Interviewer: The target is a flagellar FlbD family protein from Enterobacteriaceae: MLIKITALITTRGATNTFTRQGNPVYINSEHIIMFQTENKDSVVYLVDGTRIIVQENPMDIAATIGFQVV

The starting binder is a nanobody, numbered sequentially along its chain: QVQLQESGGGLVQAGGSLRLSCAASGTISSNYAAGWYRQAPGKERELVASITSNGNTYYADSVKGRFTISRDNAKNTVYLQMNSLKPEDTAVYYCAVRIILESGAFFLLRYWGQGTQVTVSS

Structure prediction before any mutation:
Amino acid sequence: MLIKITALITTRGATNTFTRQGNPVYINSEHIIMFQTENKDSVVYLVDGTRIIVQENPMDIAATIGFQVV
Amino acid sequence: QVQLQESGGGLVQAGGSLRLSCAASGTISSNYAAGWYRQAPGKERELVASITSNGNTYYADSVKGRFTISRDNAKNTVYLQMNSLKPEDTAVYYCAVRIILESGAFFLLRYWGQGTQVTVSS
């Protein structure tokens, strides 16, 4: 399922893609393996090793991928 | 630990219907996402349909209008109603469930069923 997130920084392996403007990015939610807060940033990890710093907080991410937020 | 049991597969003529069931057992709340995947010989496993914990659905373009995913939270069971079946739908169908485990981070865990064969003859 494609979901919309607001990406600030995308990292794949040792390569960073800097998108400081908070551009919308569509990713396949099936590829998400975990997400967390790291320092002040929310970070999403994908199965292919892609790491995305996002504006949405972890609870917003959970809701966006279709889980109930309590 | 979650265990998944698929049922309802089999052999059917083109144009026919089947209903697949996926019963989840073990320690599971209703806060899970579920999906049906299929894999034909020599092909990659593909998502066919999914349903969120609050009931929102997704369908692959190849099955839209023919397949319907649903869930019964009281039974922790997910269904795939397959209508107007085509030979191209022949595959092993897998149920999968995703949960969030919170342990310092939010981990998305996925559990797979054993698969059920669906064969559509012309």

Where do they meet?

Designer: CDR3 runs along the target's strand from Ile33 to Gln36, CDR1 and CDR2 meet its loop from Gly66 to Gln68, and the framework reaches its helical Glu30. Every structure and outcome here is computed, with no experiment behind it.

Interviewer: The opening round swaps the binder's CDR1 residue 31, N31W. Would it bind better or worse than the start?

Designer: Far worse, by prediction. Asn31 rests against the target's Phe67 and Gln68 and hydrogen-bonds to the Gln68 backbone. With tryptophan, no reliable pose emerges. The large ring probably cannot fit where the small amide does.

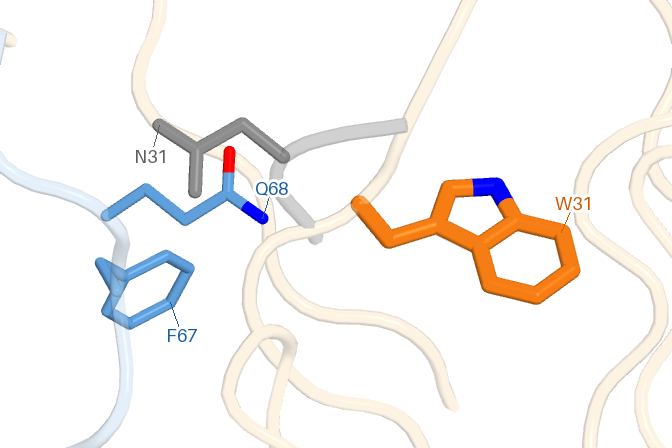
N31W laid onto the earlier pose near Phe67 and Gln68, with the old side chain gray, the new one orange and target residues blue. Throughout, dashed lines are the polar contacts of just the one model drawn; a bond that most other predictions lack is treated as absent in the text.

Interviewer: Tell me plainly whether F106K, in CDR3, helps or harms.

Designer: It harms predicted binding. Phe106 pairs backbones with the target's Phe35 and nestles against Phe35, Pro58 and Met59. The lysine variant cannot be placed confidently, plausibly because a charge suits that greasy patch poorly.

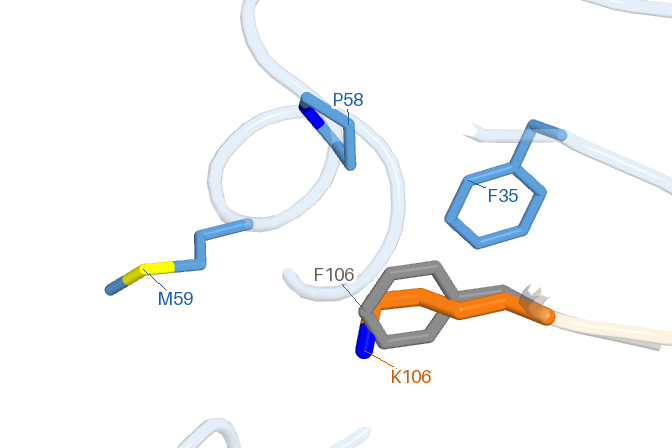
F106K beside the target's Phe35, Pro58 and Met59.

Interviewer: Do I100L and F107Y, both in CDR3, improve recognition?

Designer: Yes, predicted recognition improves, and this becomes the incumbent. Residue 100 keeps the target's Phe67 and trades Ala62 for Phe35, while residue 107 stays on Met34. The binder's Arg98 gains a salt bridge to Glu30, though its Asn31 leaves Phe67 and its Leu108 leaves Phe35. Leucine may fit better between the two rings, but neither swap can be credited alone.

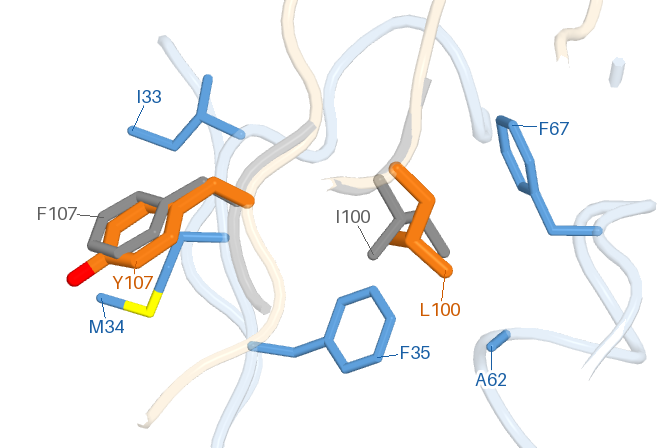
I100L and F107Y near the target's Met34, Phe35, Ala62 and Phe67.

Interviewer: Would A105V, also in CDR3, do better or worse than the incumbent?

Designer: Worse, in the prediction. Valine touches the target's Met34 and Gln36 just as alanine does, and the binder's Tyr58 picks up Met1. Those contacts don't explain the decline.

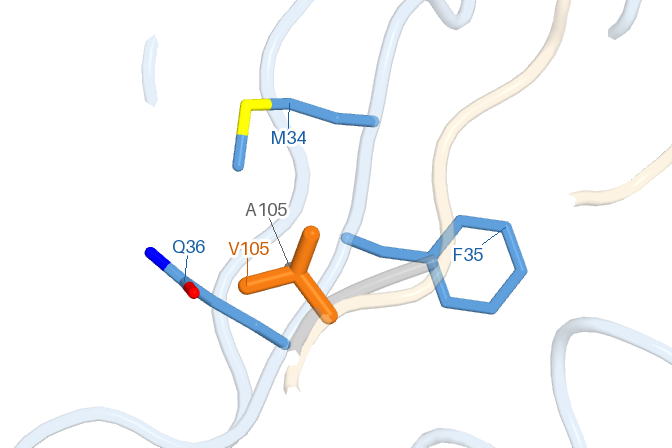
A105V beside the target's Met34, Phe35 and Gln36.

Interviewer: Does pairing Y32L in CDR1 with G104Q in CDR3 help or harm?

Designer: It is predicted to harm. Before and after, residue 32 only grazes the target's Phe67 and residue 104 its Gln36, and the binder's Asn31 even regains Phe67. The cost may lie in the binder's own loop shapes, from either swap.

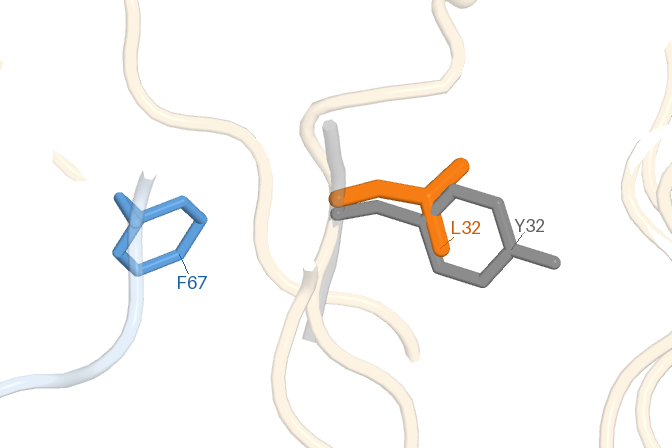
Y32L beside the target's Phe67.

Interviewer: Does F106G improve recognition?

Designer: No, computed recognition worsens sharply, with no dependable pose. Glycine removes the ring that lies on the target's Phe35 and Pro58, and may loosen the backbone pairing with Phe35. Taken with lysine, this suggests the position needs hydrophobic bulk.

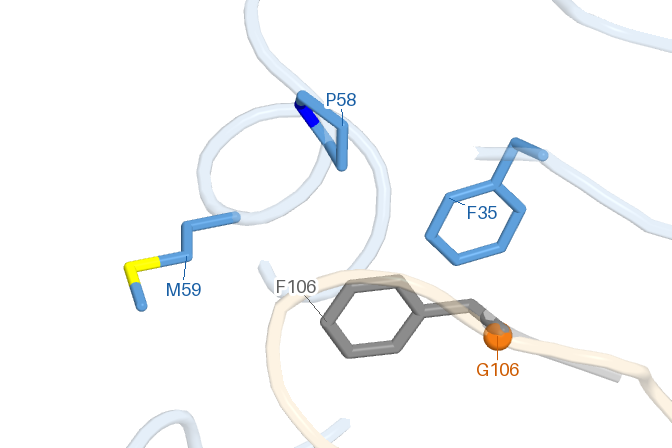
F106G beside the target's Phe35, Pro58 and Met59.

Interviewer: Would S53A, in CDR2, bind better or worse?

Designer: Better, as modelled, so it joins the incumbent. Serine's hydroxyl hydrogen-bonds to the target's backbone at Gly66 and Gln68. Alanine gives that up but keeps the backbone-to-backbone bond with Gly66. Perhaps the hydroxyl's bonds don't repay the cost of stripping away its water.

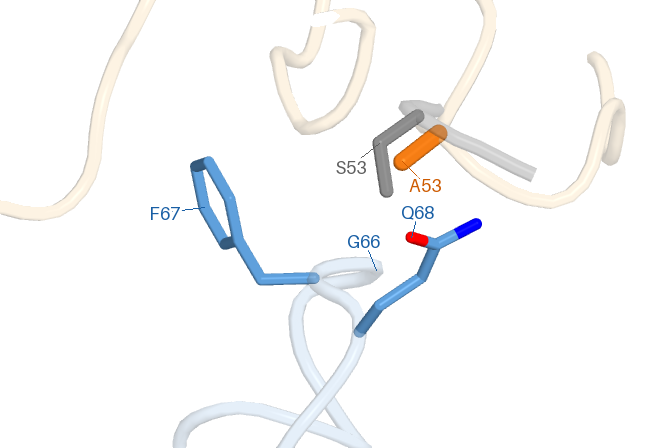
S53A beside the target's Gly66, Phe67 and Gln68.

Interviewer: Do Y107E and L108E together, in CDR3, help or harm?

Designer: They harm predicted binding badly. Tyr107 covers the target's Met34, while Leu108 sits against its Ile32, Ile65 and Phe67 and pairs backbones with its Ile33. The variant has no trustworthy pose. Carboxylates are probably costly to bury on this nonpolar surface, though I can't divide the blame.

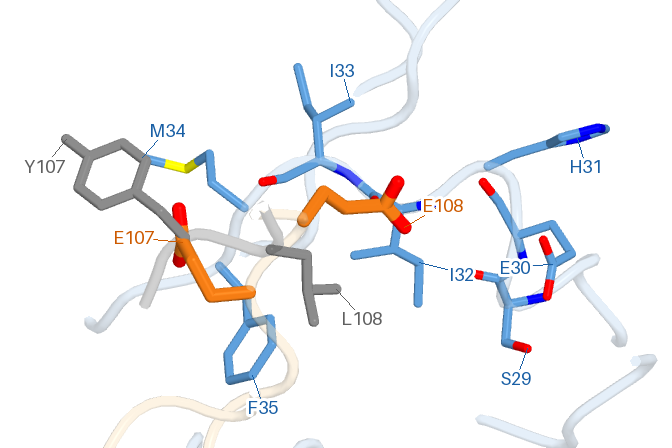
Y107E and L108E laid onto the earlier pose, along the target's Ser29 to Phe35.

Interviewer: Does Y32D improve recognition?

Designer: No, it is expected to be much worse. Aspartate, like tyrosine, only brushes the target's Phe67. The binder's Tyr37, Tyr58 and Ala105 gain packing, but its Ala53 loses the backbone bond to Gly66. Tyr32 may support the neighboring loops more than it grips the target.

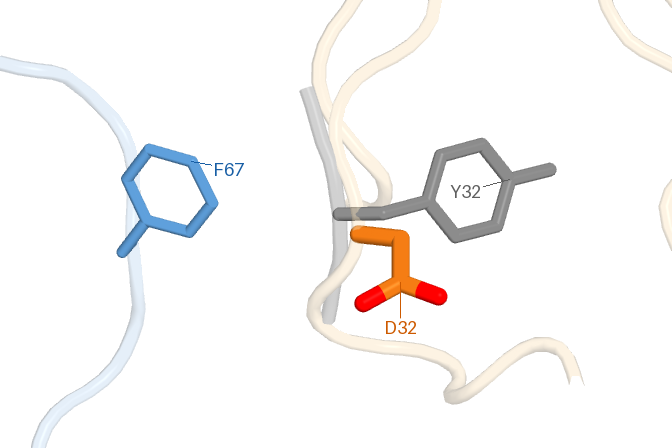
Y32D beside the target's Phe67.

Interviewer: And Y32L with G104L, better or worse than the incumbent?

Designer: Far worse, by prediction. Both positions remain at the fringe, near the target's Phe67 and Gln36. The binder's Ala53 gains Phe67 and its Asn54 gains Gly66, but its Arg98 loses the Glu30 salt bridge. Every variant lacking Tyr32 has fallen back, though Gly104's loss may also matter here.

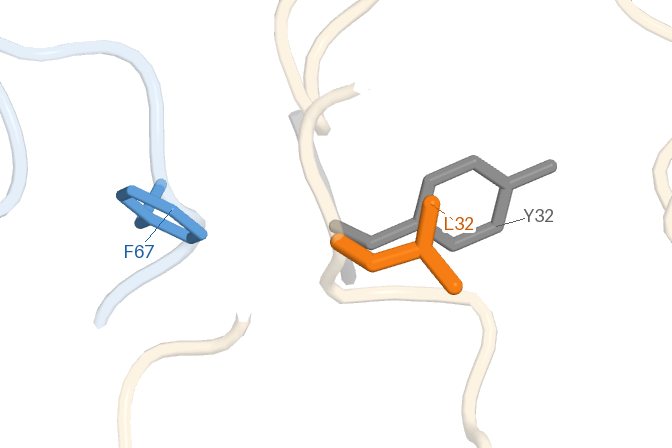
Y32L next to the target's Phe67.

Interviewer: Does N31D help or harm?

Designer: The prediction says it harms. Aspartate keeps asparagine's packing and backbone hydrogen bond at the target's Gln68, and the binder's Tyr58 gains Met1, so the contacts offer no explanation. Given tryptophan's result too, the spot may prefer something both small and neutral.

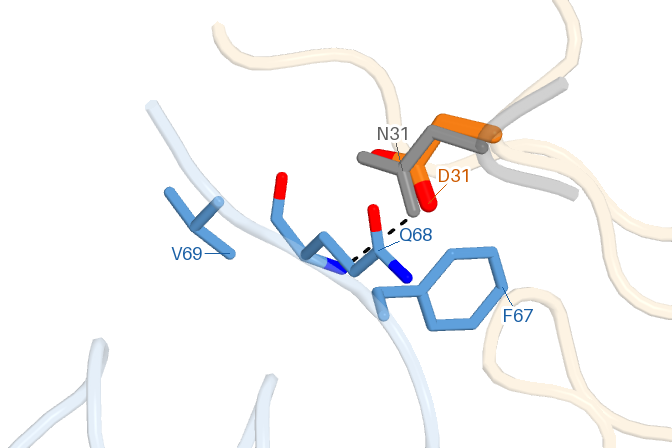
N31D beside the target's Phe67, Gln68 and Val69.

Interviewer: Does A53L, with R110K in CDR3, improve recognition?

Designer: No, modelled recognition drops steeply. Lysine preserves the salt bridge to the target's Glu30. Leucine leans on Gln68 but loses the backbone bond to Gly66, and the binder's Ala33 comes off Phe67. I suspect leucine's bulk pushes the loops apart, although the lysine swap isn't cleared.

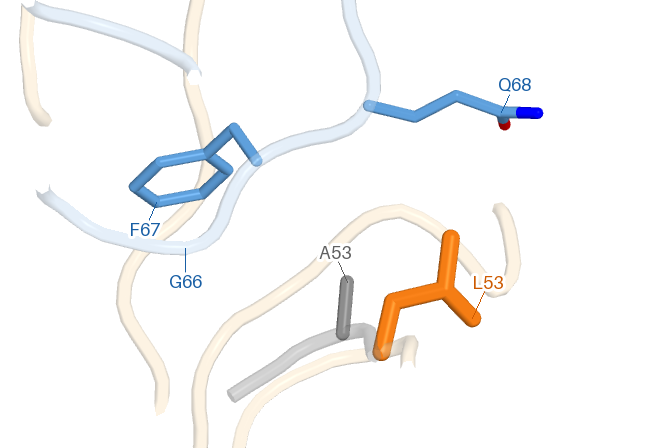
A53L beside the target's Gly66, Phe67 and Gln68.

Interviewer: Would A33L, in CDR1, bind better or worse?

Designer: Better, by prediction, and it becomes the incumbent. Alanine touches only the target's Phe67, whereas leucine reaches Gly66 as well. The binder's Ala53 also settles on Phe67, its Tyr37 packs against Glu30, and its Asn54 hydrogen-bonds to Gln68. The longer nonpolar side chain seems to fill spare room.

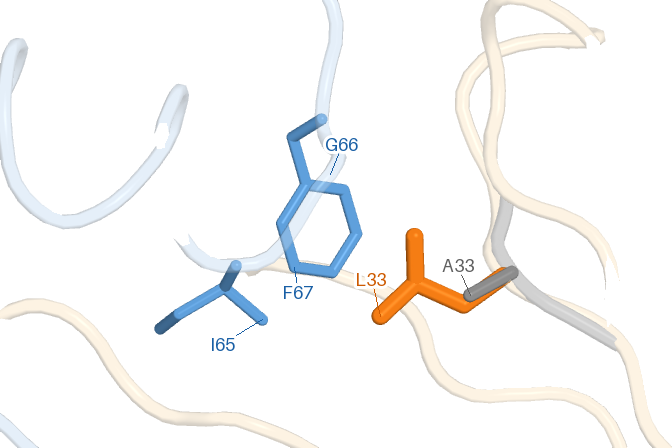
A33L beside the target's Ile65, Gly66 and Phe67.

Interviewer: Does A53P, with I99Y in CDR3, help or harm?

Designer: It does severe harm to predicted binding, leaving no credible pose. Ala53 bonds to the target's Gly66 backbone and contacts Phe67 and Gln68, while Ile99 merely skims Phe67. Proline lacks a backbone amide hydrogen, which could break that bond, but the bulkier tyrosine could also be responsible.

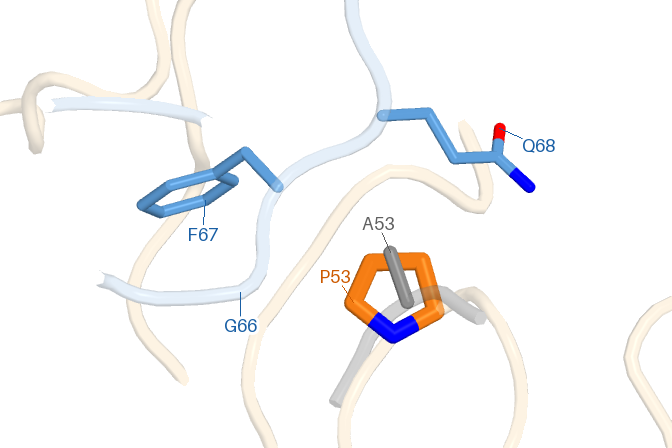
A53P laid onto the earlier pose, near the target's Gly66, Phe67 and Gln68.

Interviewer: Does L100P improve recognition?

Designer: No, predicted recognition is far poorer, and the pose becomes uncertain. Leu100 spans the target's Phe35 and Phe67. Proline has less reach than leucine or the original isoleucine, and may kink CDR3.

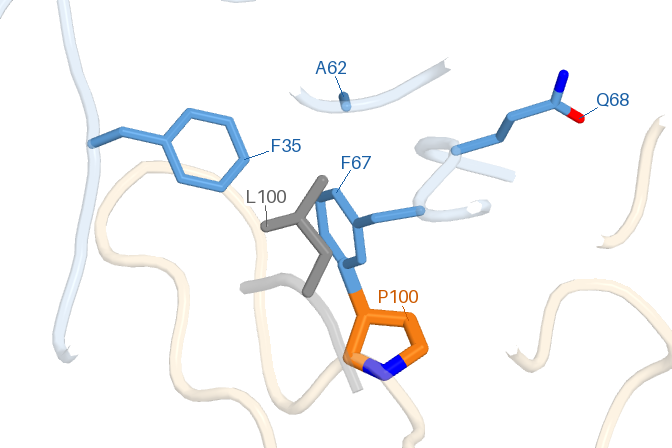
L100P near the target's Phe35, Ala62, Phe67 and Gln68.

Interviewer: Would N54D in CDR2, with F106I, do better or worse?

Designer: Worse, as computed. Residue 54 loses its hydrogen bond to the target's Gln68 and is left grazing it and Gly66. Isoleucine keeps the packing and backbone bond at Phe35 but misses Pro58 and Met59. The binder's Leu33 gains Ile65, while its Leu47 leaves Glu30. Either swap could account for the decline.

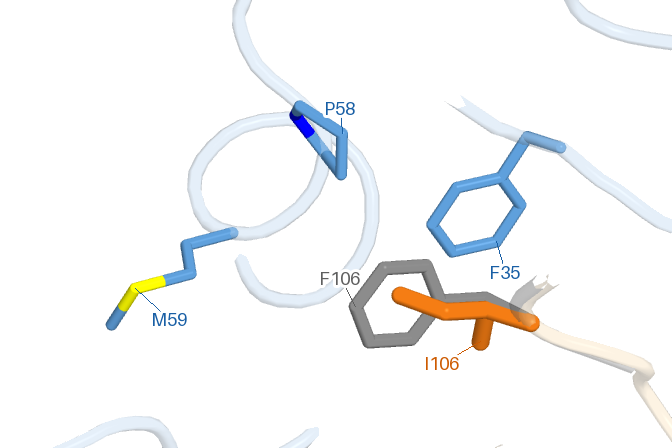
F106I beside the target's Phe35, Pro58 and Met59.

Interviewer: Which design comes out best overall?

Designer: The one carrying A33L, S53A, I100L and F107Y. It is predicted to bind far better than the start, with a confidently modelled interface. Its sequence is: QVQLQESGGGLVQAGGSLRLSCAASGTISSNYLAGWYRQAPGKERELVASITANGNTYYADSVKGRFTISRDNAKNTVYLQMNSLKPEDTAVYYCAVRILLESGAFYLLRYWGQGTQVTVSS

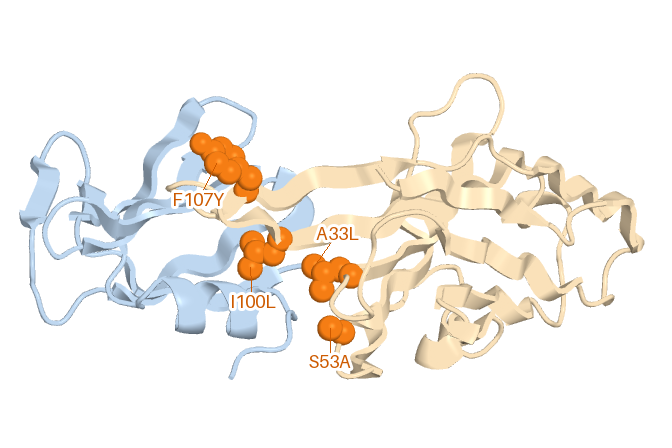
The final complex, with the target pale blue, the binder pale orange and the changed side chains as orange spheres.

Interviewer: What does this target want from a binder?

Designer: The predictions favor nonpolar cover for the target's Phe35 and Phe67, held in place by backbone hydrogen bonds. In the binder's CDR3, that means phenylalanine at 106, leucines at 100 and 108, and an aromatic at 107 over the target's Met34, with 106 and 108 pairing with the target's strand.

At the target's Gly66 to Gln68 loop, they favor leucine at binder position 33, a small alanine at 53 that preserves the backbone bond, and neutral asparagines at 31 and 54. The target's Glu30 is met by the binder's Tyr37 and Arg110, while Arg98 bonds to the target backbone nearby.

They disfavor charges on the hydrophobic patch, a smaller side chain at binder position 106, proline at 100, and extra bulk at 31, 105 and probably 53. They also favor keeping the binder's Tyr32, even though it hardly meets the target.